# Shaping a minibinder against a bacterial phosphatidylethanolamine-binding protein

The target was a bacterial phosphatidylethanolamine-binding protein, with this sequence: MNLRSNAFENNGFIPNKYSCKGQDINPDLTWDNVPEGTKSFALSVKDPDAPMGTFVHWLVYDIDKAHRKIEEKSIRGKQVKNNFGKESYGGPCPPSGVHRYFFSLFALDTESLGEIHSMNEFDEKVQKHTIEKAELMGRFEK

Its binding site consisted mostly of loops and offered several nonpolar side chains. The starting design was a 67-residue minibinder: QSVIDELVEMQKERMKELVKEGKIKTEKDLEKVVKDFIEFIKERFGLDPEELKNLAKELYAFGYKLN

Predicted starting complex, target first:
């Protein structure tokens, strides 16, 4: 399974448009080579380079098995509150230095994870049902 | 507010880990760790200078108690 964006290359820099310096909207995401038995997807966006540990920018689940992309500024599925306290995408906003932003797509063996109320519940349920993970890493420097 | 409180708790847990790992040994180490957090919060959240100062003071007080 492969995850890509038209906005940036893997290991490349995320444009200002998708950050706190721009429109603060999600980039486009496209995937292919989906494993057999996939019944839904989940997505996470995480910064492991934040001072308090891993900072969560976006959590999405119950993405329909027929989908192969998320358009820019778009929602596919249900969302969980991120570390900004919002059920939405929050873009890169490091004060200094280069931070890494990991976009992780999870192919899941179930059609739904049910209602998810926390980041920990998201991580636990996703881990339990993951068939395969794809990863796209973007960098951002202010 | 409640978002900032959650992030402060995350920072305190991270500071406990750093002390156990031997990465906060001096007052200078503590100052760097607290400063990095304050700059991160300042960049993303619109707290005024007094609020940032109070957060720093809280984290310094917490850090001193770990030793």
């Amino acid at each position: 399974m492969n995850l890509r964006s038209n906005a940036f290359e893997n290991n490349g820099f995320i444009p200002n448009k998708y950050s706190c310096k721009g429109q603060d909207i999600n980039p486009d995401l496209t995937w292919d080579n989906v494993p057999e038995g996939t019944k839904s997807f989940a997505l996470s966006v995480k910064d492991p380079d934040a001072p308090m540990g891993t900072f969560v920018h976006w959590l999405v689940y119950d993405i329909d098995k027929a989908h192969r992309k998320i358009e820019e500024k778009s929602i596919r599925g249900k969302q969980v509150k991120n570390n900004f306290g919002k059920e939405s995408y929050g873009g890169p906003c490091p004060p200094s230095g280069v931070h890494r932003y990991f976009f992780s797509l999870f192919a899941l063996d179930t059609e739904s994870l049910g209602e998810i109320h926390s980041m920990n519940e998201f991580d636990e349920k996703v881990q339990k049902h993951t068939i395969e993970k794809a990863e796209l890493m973007g960098r951002f420097e202010k | 507010q409640s978002v900032i409180d959650e992030l402060v708790e995350m920072q305190k847990e991270r500071m406990k880990e750093l002390v156990k790992e031997g990465k906060i040994k001096t007052e200078k180490d503590l100052e760097k760790v607290v400063k990095d957090f304050i700059e991160f919060i300042k960049e993303r959240f619109g707290l005024d200078p007094e609020e940032l100062k109070n957060l720093a003071k809280e984290l310094y007080a917490f850090g001193y108690k770990l030793n």

All structures and effects on binding described here were computed, and none was measured.

Two binder helices faced the site. Helix 1 lay against the target's M52, F55, N83 and F84, while helix 2 shared much of that surface and also reached A50, P51, C93, P95 and K142. Each trial made replacements in the baseline, the best design up to that point, and was compared with it. Numbered positions always refer to the binder.

## The two helices and the target's loops

Trial 1 changed E to L at position 43 and F to S at position 45. The glutamate had touched target C93 and P95 and formed a salt bridge with K142, while the phenylalanine had grazed target F84. Computed binding went down. The leucine kept the same neighbors without the salt bridge, the serine made no lasting contact, and binder D36 met target P51. Losing either the charge pair or the aromatic ring could have been responsible.

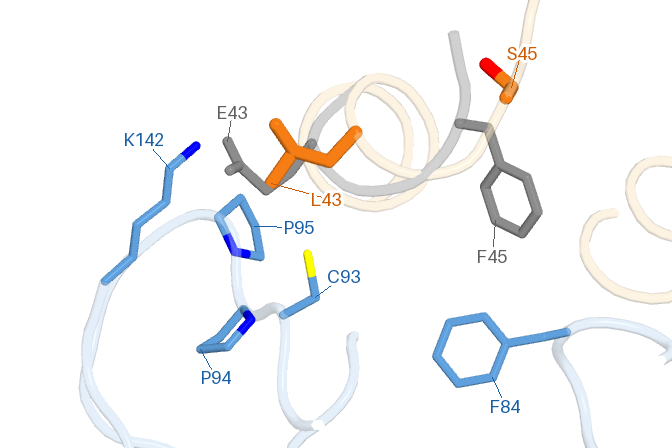
E to L at position 43 and F to S at position 45 near target F84, C93, P95 and K142, with old side chains gray, new ones orange and target residues blue. Here and below, any dashes link polar atoms that lie close in one sampled model; the discussion ignores those that don't recur across predictions.

Trial 2 changed M to R at position 10 and Q to L at position 11. The methionine had rested against target M52, and the glutamine had brushed P51 and M52. The predicted loss was large. Both new residues touched M52, and the arginine formed hydrogen bonds to target N83 and the backbone of T54. Those bonds may not have repaid the cost of partly burying a charge.

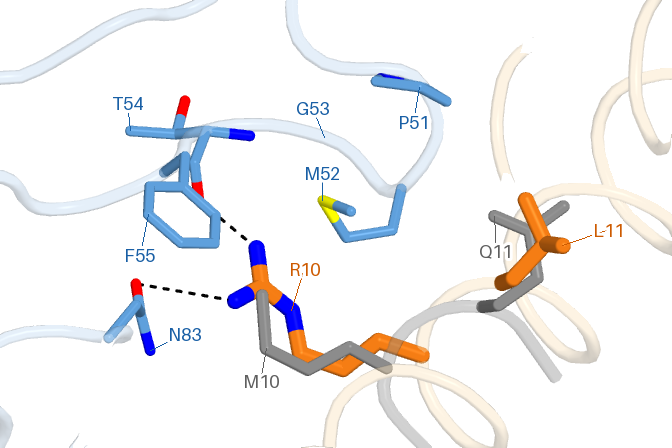
M to R at position 10 and Q to L at position 11, near target M52, T54 and N83.

In trial 3, V to L at position 3, which touched target F84, accompanied E to D at position 43, which touched target C93, P95 and K142. The calculation disfavored the pair. The leucine added a contact with target G85. The shorter aspartate kept the salt bridge but lost the close packing, suggesting that charge pairing alone was of limited value here.

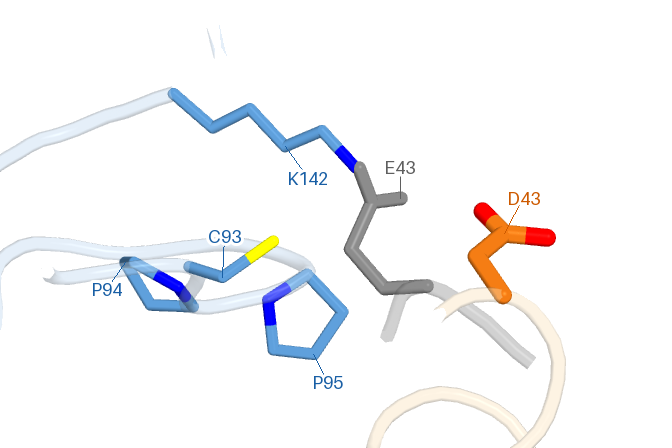
E to D at position 43, beside target C93, P95 and K142.

Trial 4 combined E to S at position 6, which had no stable target contact, with R to V at position 14, which lay against target M52. Predicted binding was reduced. The serine stayed clear of the target and the valine still touched M52, so the contacts did not explain the loss.

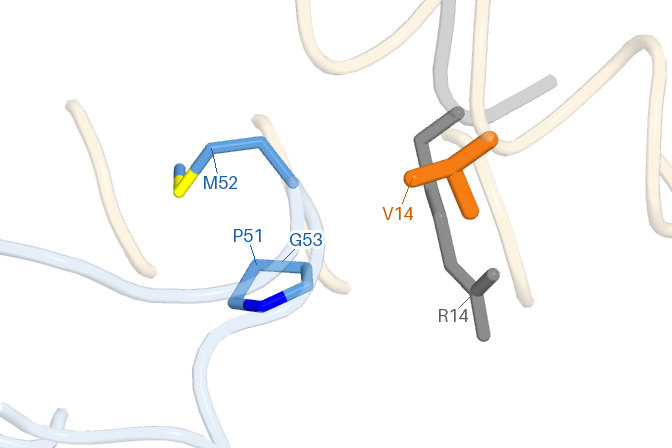
R to V at position 14, with target P51, M52 and G53.

Trial 5 replaced two residues that touched target M52, changing R to M at position 14 and F to L at position 37. Computed binding fell sharply, and the binder could no longer be placed reliably on the target. The charge, the ring or both may have helped organize the surface around M52.

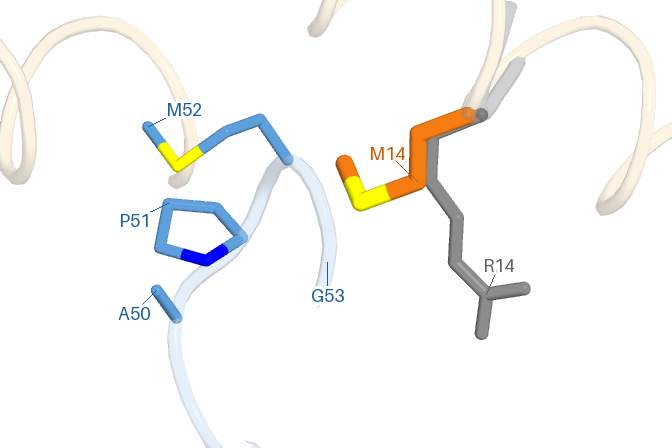
R to M at position 14 near target P51 and M52, with the variant laid onto the earlier design's pose.

Trial 6 changed R to K at position 14, beside target M52, and E to A at position 43, beside target C93, P95 and K142. The predicted effect was positive, and both replacements entered the baseline. The lysine still touched M52, while the alanine touched only P95. The salt bridge was therefore dispensable in this combination. A small residue may have sat more easily against the proline, although the lysine could also have supplied the gain.

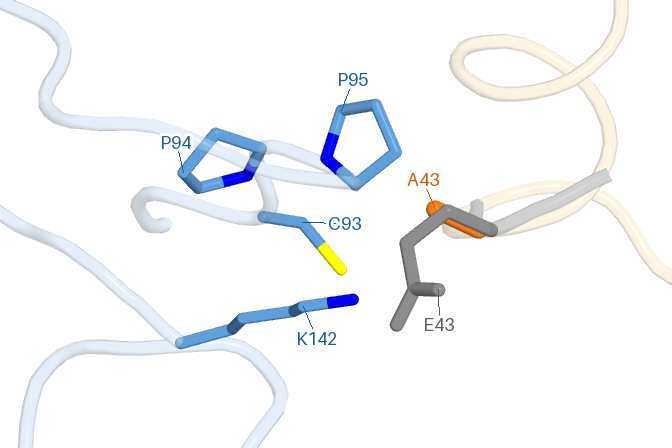
E to A at position 43, facing target C93, P95 and K142.

## Helix 2 and the surface around target F55, F84 and C93

Trial 7 changed F to M at position 40 and A to E at position 43. The phenylalanine had spanned target A50, P51, M52, F55, P95 and H99, and the alanine had touched P95. The result was a predicted loss. The methionine did not reach A50 or H99, and neither the restored salt bridge to target K142 nor new contacts elsewhere compensated. A broad ring probably filled this central space better than a flexible chain, though the glutamate may have shared the blame.

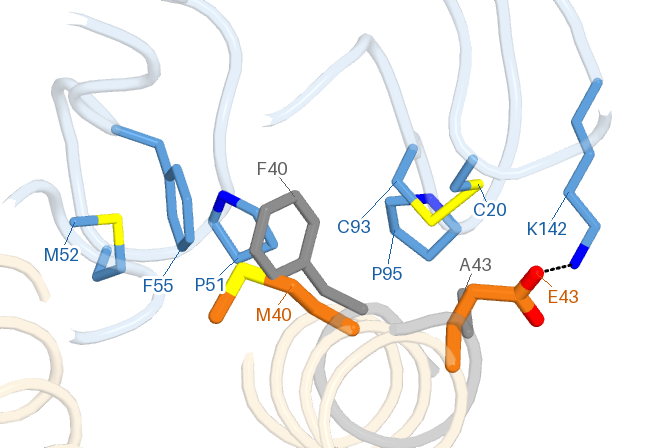
F to M at position 40 and A to E at position 43, among target P51, M52, F55, P95 and K142.

Trial 8 paired E to Q at position 13, which made no steady contact, with R to M at position 44. The arginine had touched target F84 and C93 and formed a salt bridge with target D24. Computed binding went up, and both replacements were carried forward. The methionine gave up the salt bridge, kept F84 and C93 and added target F55. Elsewhere, binder L7 gained target M52 and binder F40 lost target H99. An uncharged residue plausibly suited these aromatic surroundings, but the glutamine, still out of contact, might have helped indirectly.

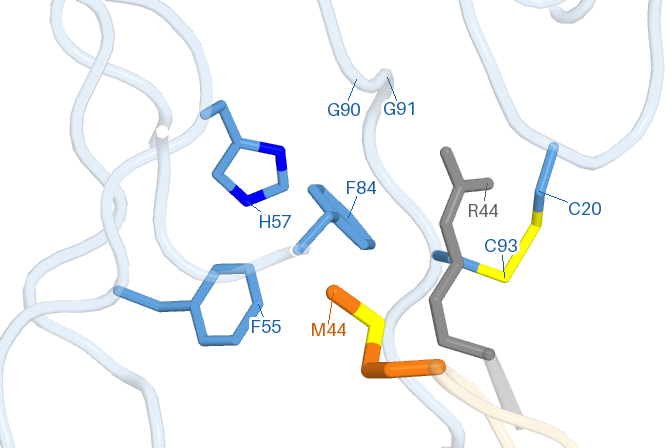
R to M at position 44, near target F55, F84 and C93.

In trial 9, the replacements were D to F at position 36, which grazed target P51, and M to L at position 44, which touched target F55, F84 and C93. This variant was disfavored by the calculation. The new ring reached target A50, P51 and H99, and the leucine kept the methionine's partners, but binder L7 lost target M52. Added bulk or branching may have shifted the way the helices sat.

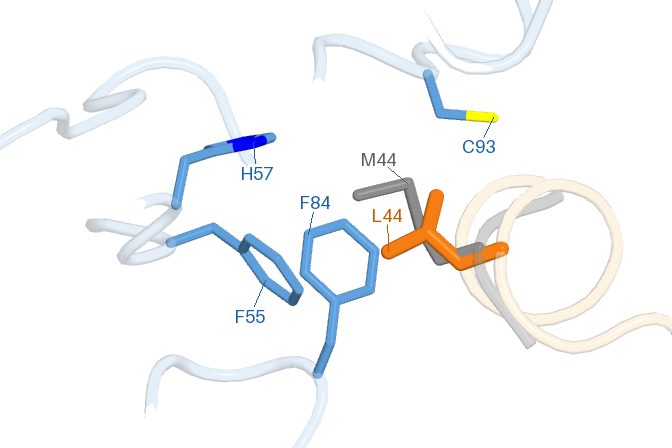
M to L at position 44, with target F55, H57, F84 and C93.

Trial 10 changed V to T at position 3 and M to F at position 44. Both old residues had touched target F84, and the methionine also F55 and C93. The predicted effect was negative. The threonine added target G85, and the phenylalanine exchanged F55 for target H57. The rigid ring may have fitted poorly, or the threonine's hydroxyl may have been unwelcome beside F84.

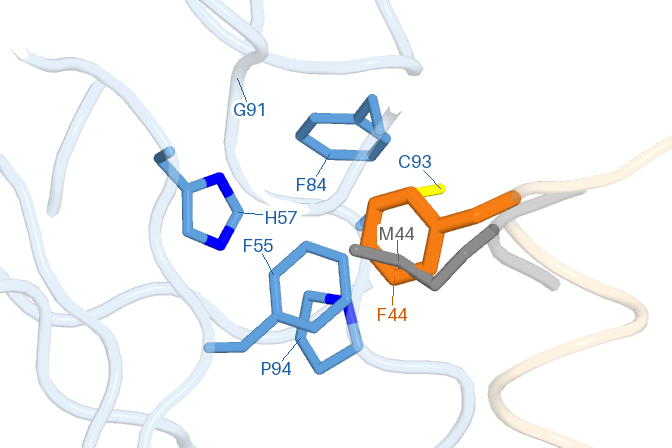
M to F at position 44, among target F55, H57, F84 and C93.

Trial 11 combined M to N at position 10, against target M52, with A to M at position 43, against target P95. Predicted binding was reduced. The asparagine still touched M52, and the new methionine extended to target C93 and K142. A poorer nonpolar partner for M52 and crowding near P95 were both possible causes.

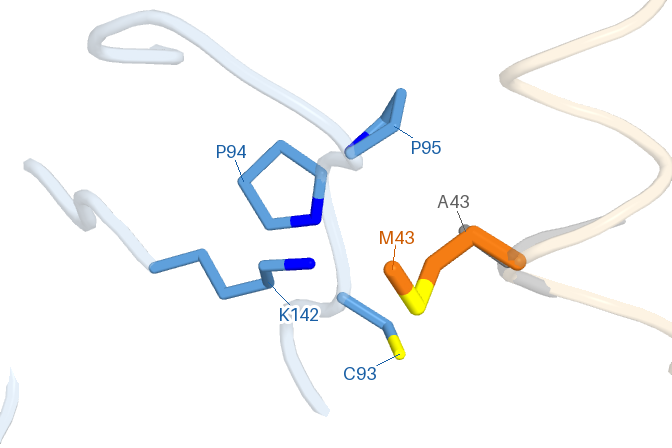
A to M at position 43, beside target C93, P95 and K142.

Trial 12 changed Q to M at position 11, which touched target M52, and M to N at position 44, which touched target F55, F84 and C93. The calculation favored this variant, which became the baseline. The new methionine lay against M52, although binder L7 lost that contact. The asparagine released F55, kept F84 and C93, and formed a hydrogen bond to the backbone of C93. The predicted gain could have come from that bond, from better nonpolar cover for M52, or from both.

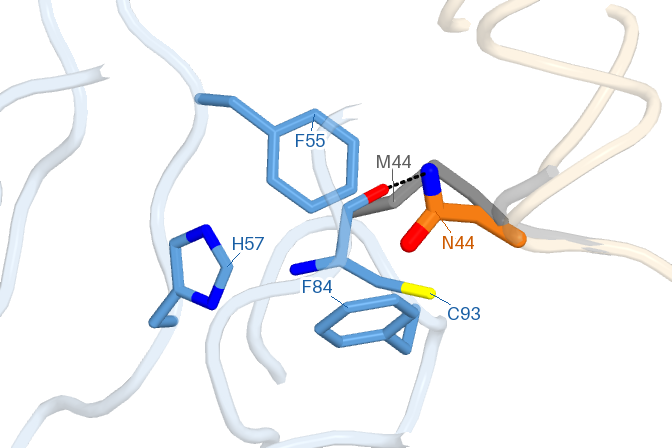
M to N at position 44, near target F55, F84 and C93.

## Helix 1 and the flanks of helix 2

Trial 13 changed E to R at position 6, which lacked a steady partner, and L to G at position 7, which rested on target F55 and N83. Computed binding went down. The arginine reached target M119, but the glycine only skimmed target M52, and binder N44 lost its packing against target C93. Removing the leucine probably left a gap, and glycine also tends to destabilize helices.

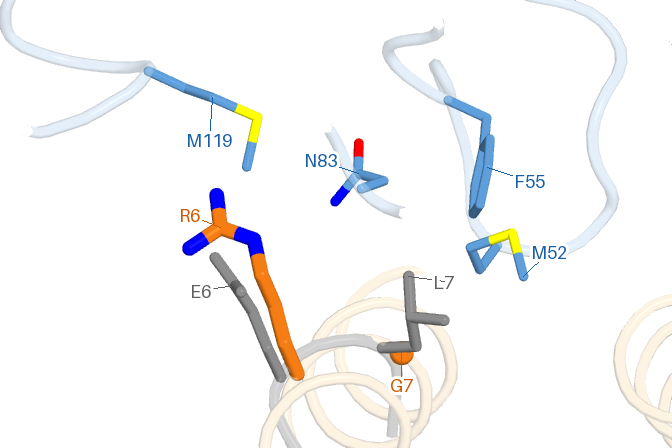
L to G at position 7 and E to R at position 6, with target M52, F55, N83 and M119.

Trial 14 paired K to L at position 14, beside target M52, with A to F at position 43, beside target P95. A predicted loss followed. The leucine kept M52, and the ring touched target C93, P94, P95 and K142. However, binder F37 lost target P51 and binder F45 lost target F55. The larger residue may have pushed its neighbors away from the site, and the missing lysine charge may also have mattered.

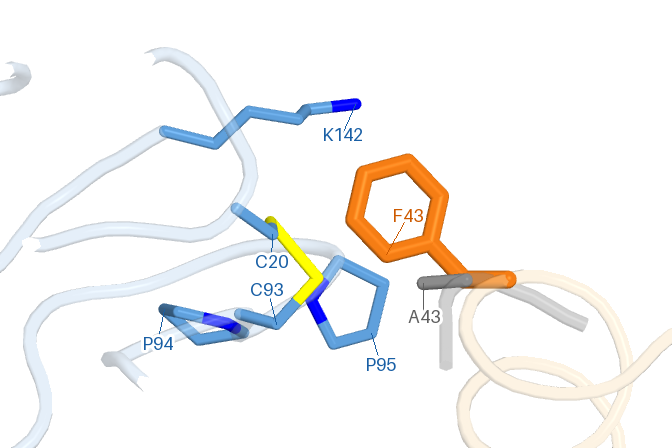
A to F at position 43, facing target C93, P94, P95 and K142.

In trial 15, K to M at position 14, which touched target M52, accompanied D to M at position 36, which lightly met target P51. Predicted binding was greatly reduced, and no dependable bound arrangement emerged from which to read contacts. As in trial 5, methionine had replaced a positive residue at position 14, which cast suspicion on that replacement without isolating it.

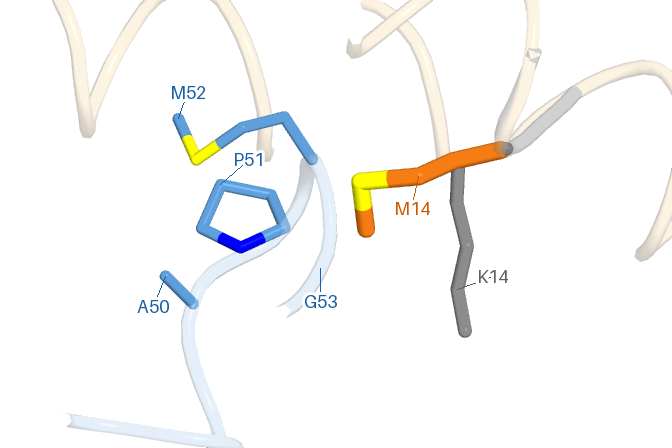
K to M at position 14 near target P51 and M52, with the variant superimposed on the earlier design's pose.

Trial 16 changed K to Q at position 14 and A to R at position 43, whose old residues had touched target M52 and P95, respectively. The calculation disfavored the combination. The glutamine retained M52, while the arginine touched target C93, P95 and K142 and formed a hydrogen bond to the backbone of P94. Its charge lay close to the like charge of K142, and binder F45 again lost target F55. Repulsion, crowding or removal of the lysine could each have outweighed the new bond.

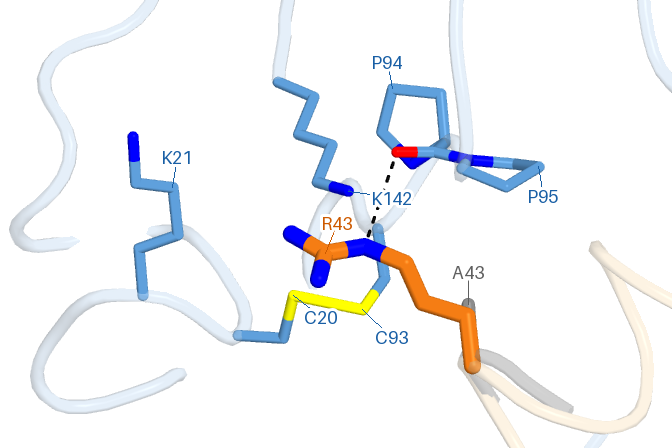
A to R at position 43, near target C93, P94, P95 and K142.

## What the target wants from a binder

The best design came from trial 12, with this sequence: QSVIDELVEMMKQKMKELVKEGKIKTEKDLEKVVKDFIEFIKANFGLDPEELKNLAKELYAFGYKLN

It differed from the start by carrying M11, Q13, K14, A43 and N44. Its predicted binding was greatly improved, and its interface was modelled with confidence.

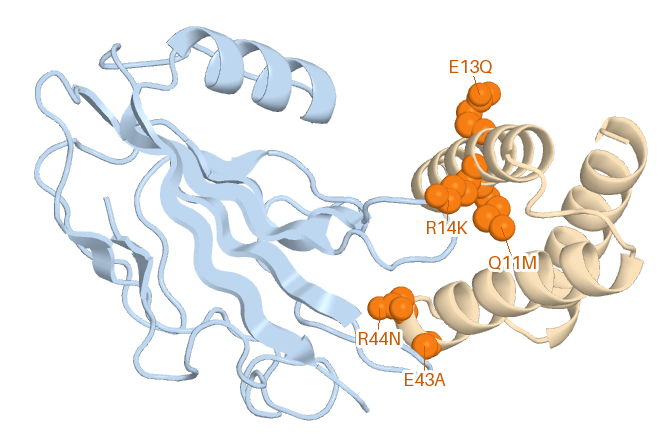
The final complex, with the target pale blue, the binder pale orange and side chains that differ from the start shown as orange spheres.

The predictions favored a largely nonpolar face built around target M52, which was surrounded by binder M10, M11, K14, F37 and F40. The aromatic F40 also reached target A50, P51, F55 and P95. Nonpolar binder residues V3, L7 and F45 covered the neighboring patch of target F55, N83 and F84, while binder E39 and A43 met target P95.

Because replacements came in pairs, the preferences of single positions remained inferences. The calculations favored a long, positive side chain at position 14, a small one at position 43, and a compact or flexible uncharged one at position 44, where asparagine could form a hydrogen bond to the target backbone. They disfavored designs with a neutral residue at position 14, especially methionine, a polar or charged residue at position 10, bulk at position 43, or a large nonpolar residue at position 36. Designs lacking binder L7, F37, F40 or F45 also showed predicted losses. Extra contacts, salt bridges and hydrogen bonds did not by themselves ensure better computed binding.